Minibinder mutations against an Ardenticatena maritima ArsR-type protein

The target was the HTH arsR-type domain-containing protein from Ardenticatena maritima.

Target sequence: MTTQAPFHDIPTEERDRIQRAFNTFAQWDILTALSESSSSVMSAVMLAHYTARRFAHIEQALDTLVGCGAVEMLVDEKEQVLYRLTRDEATRQLILHILAACTDWAFRKRLVQWIFYHQATSGVQETVSGESS

Starting binder sequence: RRSRFRLRRRILAGLSLEEKKKVLKEMYEIYVEVYGEDDDEDEKIFLKLIEELAKKIETANEEELEEIATKMDYIFDAAFGEDSEEYEELLSL

Computed backbone of the complex, before any changes:
């Protein structure tokens, strides 16, 4: 079982930030959708429809992506909440690099394995502890 | 070219619960047919992952089934890739 994220070619100081952006399949879906959108700005409803995911799941993933700096939240004049890839050029280019690397099947497989591992260890950690430390 | 979400949209957009389960069971059967006896350690990991998901199909409610479908789609796409006959077969169900 692969326990290492496939980000070893990213400088160490950026690696943790990018790993948090790709921790779940929902986060990966959102980043993909935003990179493919011609307007590059989408609402949570649009993202849920585009990725074929439940709205609540998209909202949770967006909170994480905003928190780690991969996605920016915008509020327009009509108080609509919209999202886009970060304007921080260094971070945005790293995200796009990872998404492009996913066209390579070997890299894609390693990322899929890592996301499953991350989800399993988080769930196992909570279940095994029983009493939170 | 390839839509990353074609299969999920098809599953969500018009299939009954039983039709969704049929597509996912077929996805698992195709995977096992091709990779079921592969000795590569990475493929054994994926086989175990997709098998665990498939065990949940029959008793899943609609929300659970959508989650299963998303995860299975990622495993299937990682194994077969673009333009595969296996992927197109699922889209035709």
């Amino acid at each position: 079982m692969t326990t290492q994220a496939p980000f070893h070619d990213i400088p160490t100081e950026e690696r943790d930030r990018i790993q948090r952006a790709f921790n779940t399949f929902a986060q990966w879906d959102i980043l993909t959708a935003l990179s493919e959108s011609s307007s590059s700005v989408m609402s949570a409803v649009m993202l849920a429809h585009y990725t074929a995911r439940r709205f609540a799941h998209i909202e949770q993933a967006l909170d994480t992506l905003v928190g780690c700096g991969a996605v920016e939240m915008l509020v327009d004049e009509k108080e609509q909440v919209l999202y886009r890839l970060t304007r921080d050029e260094a971070t945005r280019q790293l995200i796009l690099h990872i998404l492009a690397a996913c066209t390579d099947w070997a890299f894609r497989k390693r990322l899929v394995q890592w996301i499953f591992y991350h989800q399993a260890t988080s769930g196992v950690q909570e279940t095994v502890s029983g009493e939170s430390s | 070219r390839r839509s990353r979400f074609r299969l999920r949209r098809r599953i969500l957009a018009g299939l009954s619960l039983e039709e969704k389960k049929k597509v996912l069971k077929e996805m698992y059967e195709i995977y096992v047919e091709v990779y079921g006896e592969d000795d590569d350690e990475d493929e054994k990991i994926f086989l175990k992952l997709i098998e665990e998901l498939a065990k949940k199909i029959e008793t899943a409610n609609e929300e659970e089934l959508e989650e299963i479908a998303t995860k299975m789609d990622y495993i299937f796409d990682a194994a077969f890739g673009e333009d595969s006959e296996e992927y197109e077969e699922l889209l035709s169900l």

Every structure and binding outcome described here was predicted computationally rather than measured.

Round 1. Mutating the starting binder with R4M, in its N-terminal loop, and Y74R, in helix 4, sent computed binding sharply down. Y74 had rested against target F25, W28, D29 and V112 and hydrogen-bonded to D29, whereas R4 only grazed target T32. The variant could not be placed reliably. A flexible, charged arginine may fit this largely hydrophobic patch poorly.

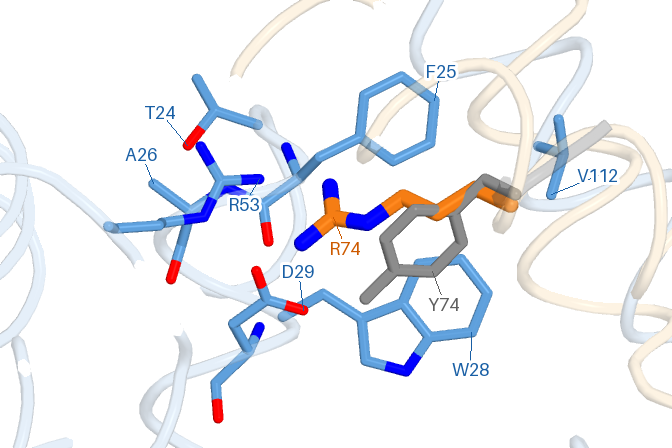
Y74R overlaid on the earlier pose, with the old side chain gray, the new one orange and target residues, including F25, W28 and D29, blue. Only one of the repeated predictions is pictured each time, with dashes for its possible hydrogen bonds; the text counts only contacts that most of the models share.

Round 2. R9A in helix 1 and E66D in helix 4 were predicted to be tolerated, without displacing the incumbent. Alanine gave up a hydrogen bond to the target Y50 backbone, while the shorter aspartate kept the salt bridge to target R54. That backbone bond therefore seemed dispensable.

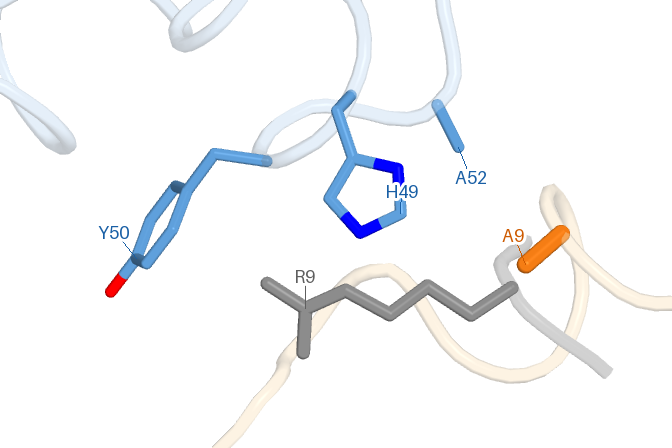
R9A beside target H49, Y50 and A52.

Round 3. The variant combining R4F with K71T in helix 4 ranked lower. F4 found no stable partner, and T71 lay against target F25 and F116 as lysine had. Binder R9 and Y74 lost their respective contacts with target Y50 and V112, but those contacts also vanished in round 2, so the decline had no clear explanation.

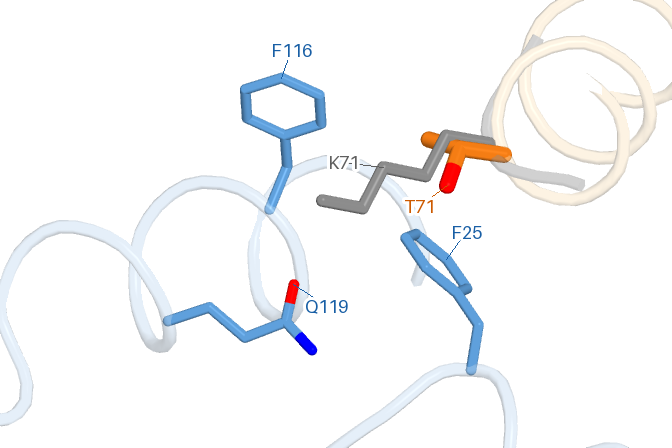
K71T with target F25, F116 and Q119.

Round 4. R8I in helix 1, together with E66D, gave a poorer predicted binder. R8 had formed a salt bridge with target D29 and a hydrogen bond to the target T51 backbone. Isoleucine could supply neither, and the binder shifted. Because D66 still paired with target R54 and had been tolerated earlier, losing the arginine was the likelier cause.

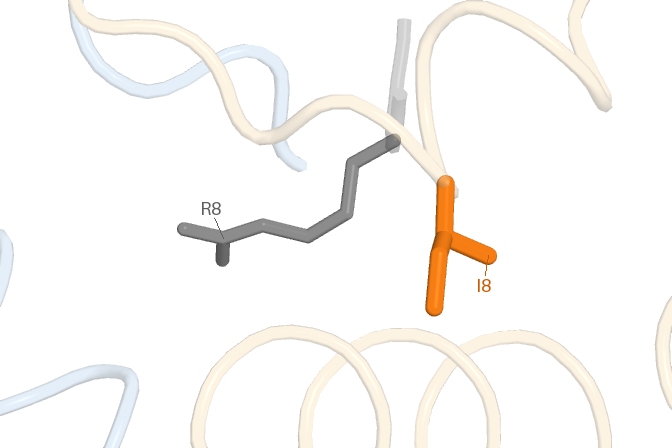
R8I, with the old binder overlaid on the new pose and no target residue near enough to show.

Round 5. Computed binding went down with E62Q and A78M, both in helix 4. Binder position 62 remained at the fringe of target R54, while methionine extended the contact at position 78 from target K109 to V112 as well. The contacts did not account for the drop.

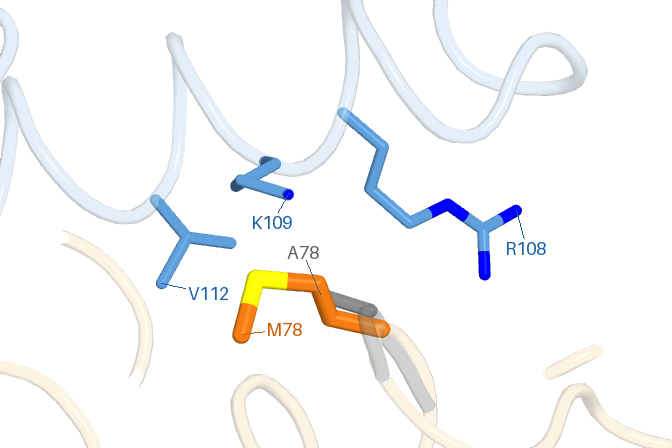
A78M near target R108, K109 and V112.

Round 6. The helix 3 mutations E43K and F46L were predicted to be damaging. Reversing the charge removed the salt bridge to target K109, plausibly a cost beside this basic part of the target. Leucine retained the phenylalanine's contacts with target K109 and Q113 but no longer reached V112.

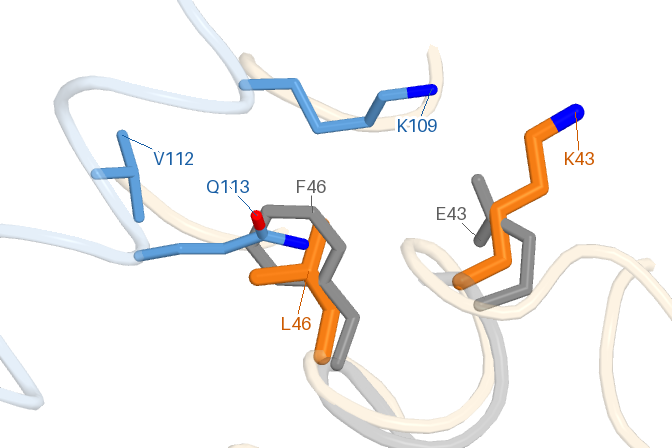
F46L and E43K with target K109, V112 and Q113.

Round 7. With L49I in helix 3 and E63Q in helix 4, the design ranked lower. I49 still met target F116, and Q63 stayed against target R54 but lost the hydrogen bond to H57. Binder K71 also came away from target F25. Either mutation could have been responsible.

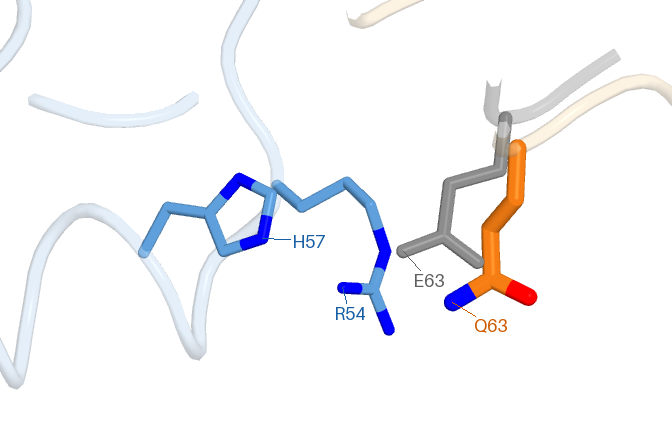
E63Q beside target R54 and H57.

Round 8. Pairing R8N with F46L lowered computed binding. The short, neutral asparagine only brushed target A52, forfeiting arginine's bonds to D29 and T51. L46 held target K109 and V112 but not Q113. As in round 4, the result suggested that binder position 8 needed arginine's reach and charge.

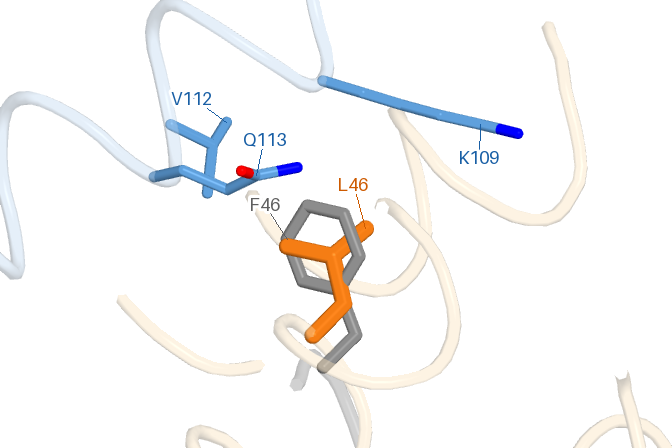
F46L against target K109, V112 and Q113.

Round 9. R4K and K71Q were predicted to be advantageous, and this variant became the incumbent. K4 settled against target T32, which arginine had only skimmed. Q71 preserved the contacts with target F25 and F116 and added a hydrogen bond to target Q119. A neutral amide may suit this aromatic site with its polar edge, although the two mutations were not tested separately.

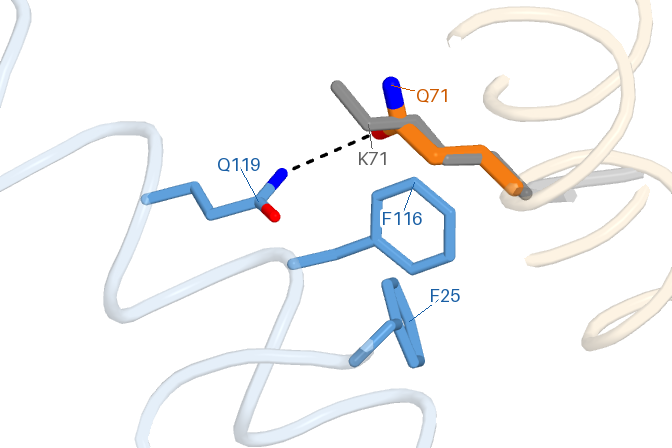
K71Q among target F25, F116 and Q119.

Round 10. Adding E63Q and Y74L to the new incumbent produced a far poorer predicted binder. It adopted a different pose, in which position 63 left target R54 and position 74 left target F25, W28 and D29. Leucine offered neither a flat ring for the aromatic pair nor a hydrogen-bonding group for the aspartate, which probably contributed.

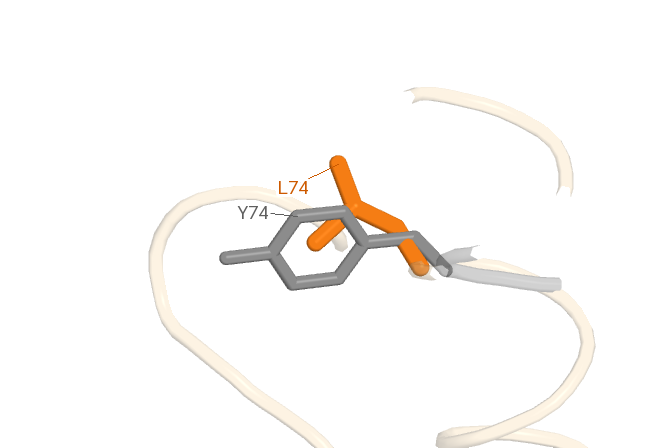
Y74L, with the old binder superimposed on the new pose and no target residue within drawing range.

Round 11. F46L with L49Q left computed binding about level, and the incumbent stayed. L46 maintained contact with target K109, V112 and Q113, and Q49 lay against target F116 as leucine had. This tolerance pointed to E43K and R8N as the likelier liabilities in rounds 6 and 8.

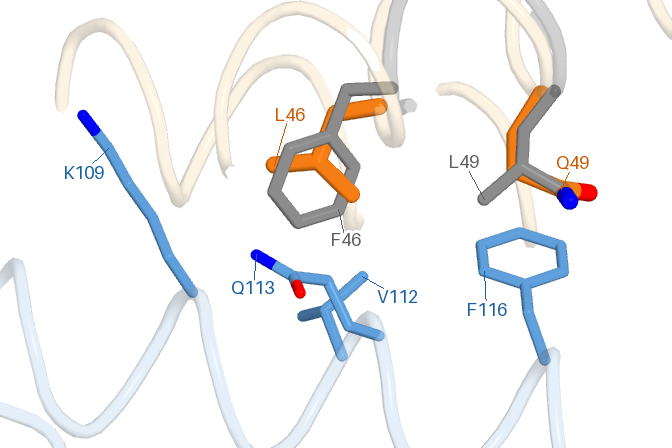
F46L and L49Q with target K109, V112, Q113 and F116.

Round 12. The combination of L49Q and Y74H ranked lower. Q49 still touched target F116. Histidine kept tyrosine's contacts with target F25 and W28 and the hydrogen bond to D29, although the smaller ring no longer packed against that aspartate. Binder K4 also came near the similarly charged target R108. Reduced packing or repulsion may have mattered in this combination, but the contacts were inconclusive.

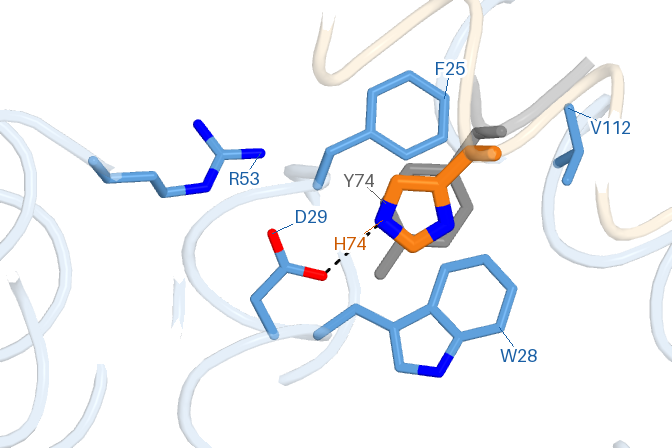
Y74H beside target F25, W28 and D29.

Round 13. F46M and Y74L were predicted to be severely damaging. No dependable pose emerged to replace the one in which F46 met target K109, V112 and Q113 and Y74 met target F25, W28 and D29. Together with round 10, this cast suspicion on removing the ring at binder position 74.

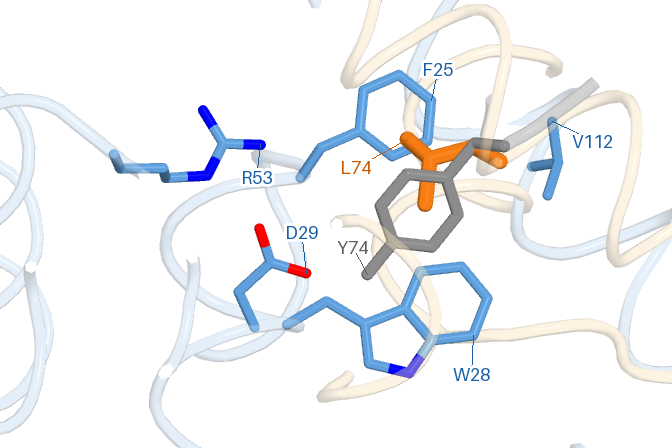
Y74L overlaid on the earlier pose, near target F25, W28 and D29.

Round 14. Computed binding fell with D42N and E43Y in helix 3. N42 turned a marginal contact with target Q113 into a hydrogen bond, but Y43 merely grazed target W105 and K109, and binder K4 lost target T32. As in round 6, breaking the salt bridge between binder E43 and target K109 was a plausible cause.

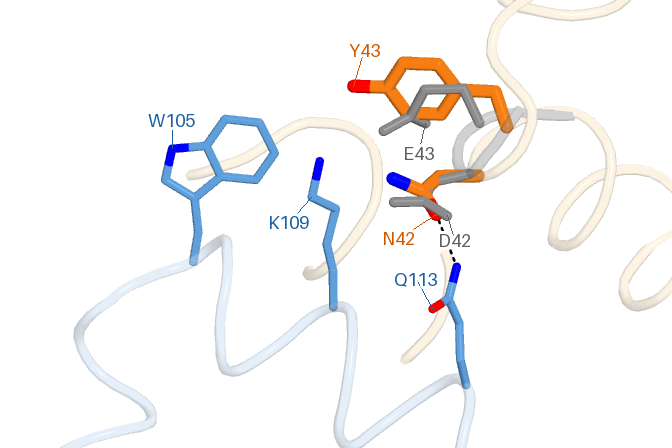
D42N and E43Y with target W105, K109 and Q113.

Round 15. Y74H with D77S, both in helix 4, made a better predicted binder, which became the incumbent. H74 again rested on target F25 and W28 and hydrogen-bonded to D29. Serine surrendered the salt bridge to target R108, but binder E82 formed one instead, and binder A78 gained contact with the same arginine. Since Y74H had ranked lower alongside L49Q, this rearrangement may explain the gain, though D77S was never tested alone.

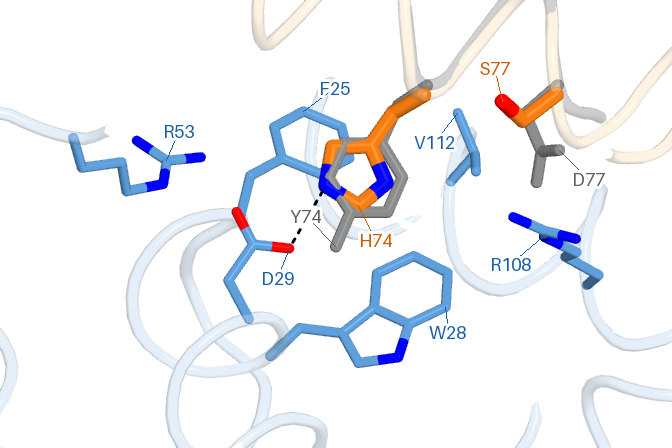
Y74H and D77S with target F25, W28, D29 and R108.

Round 16. Introducing A79E and F80P into helix 4 made the design rank far lower. The original residues had only light contact with target K109 and W105, respectively. The variant took up another pose, with E79 against target H57 and P80 against target G123. Proline may have disrupted the end of the helix, but the added charge could also have contributed.

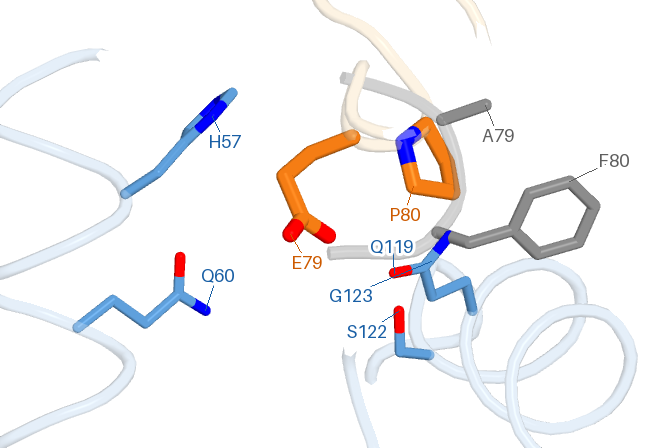
A79E and F80P, with the old binder overlaid on the new pose, near target H57, Q60 and G123.

Round 17. With R9W and H74S, computed binding dropped steeply. R9 had bonded to the target Y50 backbone and H74 had engaged target F25, W28 and D29, but the variant's placement was too uncertain to assign contacts. Serine was probably too small for the aromatic patch, although the bulky tryptophan might also have interfered.

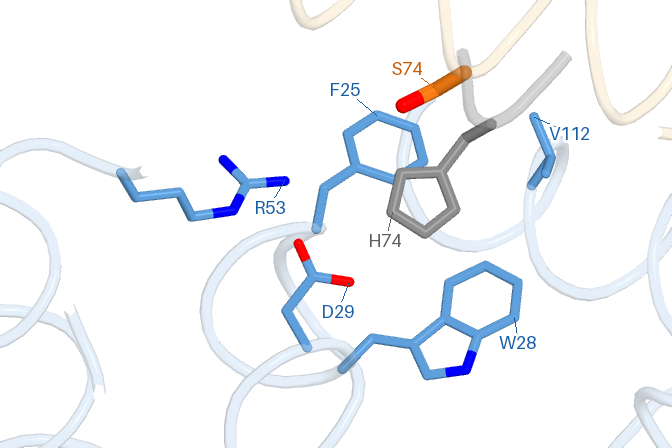
H74S with target F25, W28 and D29.

The best design overall came from round 15 and carried R4K, K71Q, Y74H and D77S. It ranked far higher than the starting binder, and its interface was predicted with confidence.

Final binder sequence: RRSKFRLRRRILAGLSLEEKKKVLKEMYEIYVEVYGEDDDEDEKIFLKLIEELAKKIETANEEELEEIATQMDHIFSAAFGEDSEEYEELLSL

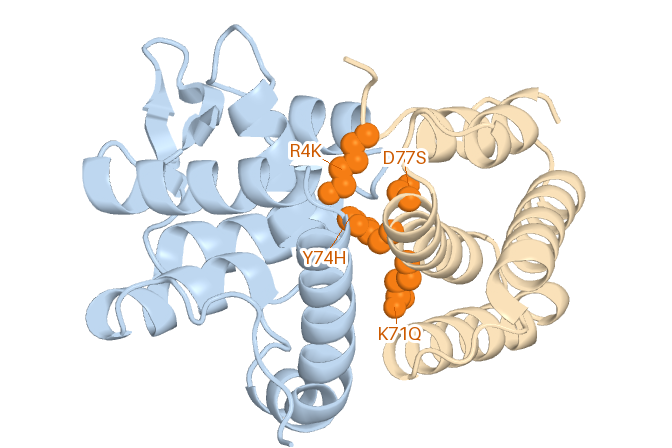
The final complex, with the target pale blue, the binder pale orange and side chains that differ from the start as orange spheres.

The predictions favored a hydrogen-bonding aromatic ring at binder position 74, facing target F25, W28 and D29: tyrosine served, as did histidine when accompanied by S77. They also favored arginine at position 8 for target D29 and T51, glutamate at 43 for target K109, and glutamine at 71, introduced with K4, for target F25, F116 and Q119. Acidic binder residues 66, 67 and 82 complemented target R54, R53 and R108, respectively. Binder F5 against target Y50, and binder L53 and I75 against target F116, supplied hydrophobic packing but were never varied, while F46L and L49Q were tolerated together. The predictions argued against nonaromatic residues at position 74, removing the salt bridges at 8 or 43, and placing glutamate and proline together at 79 and 80.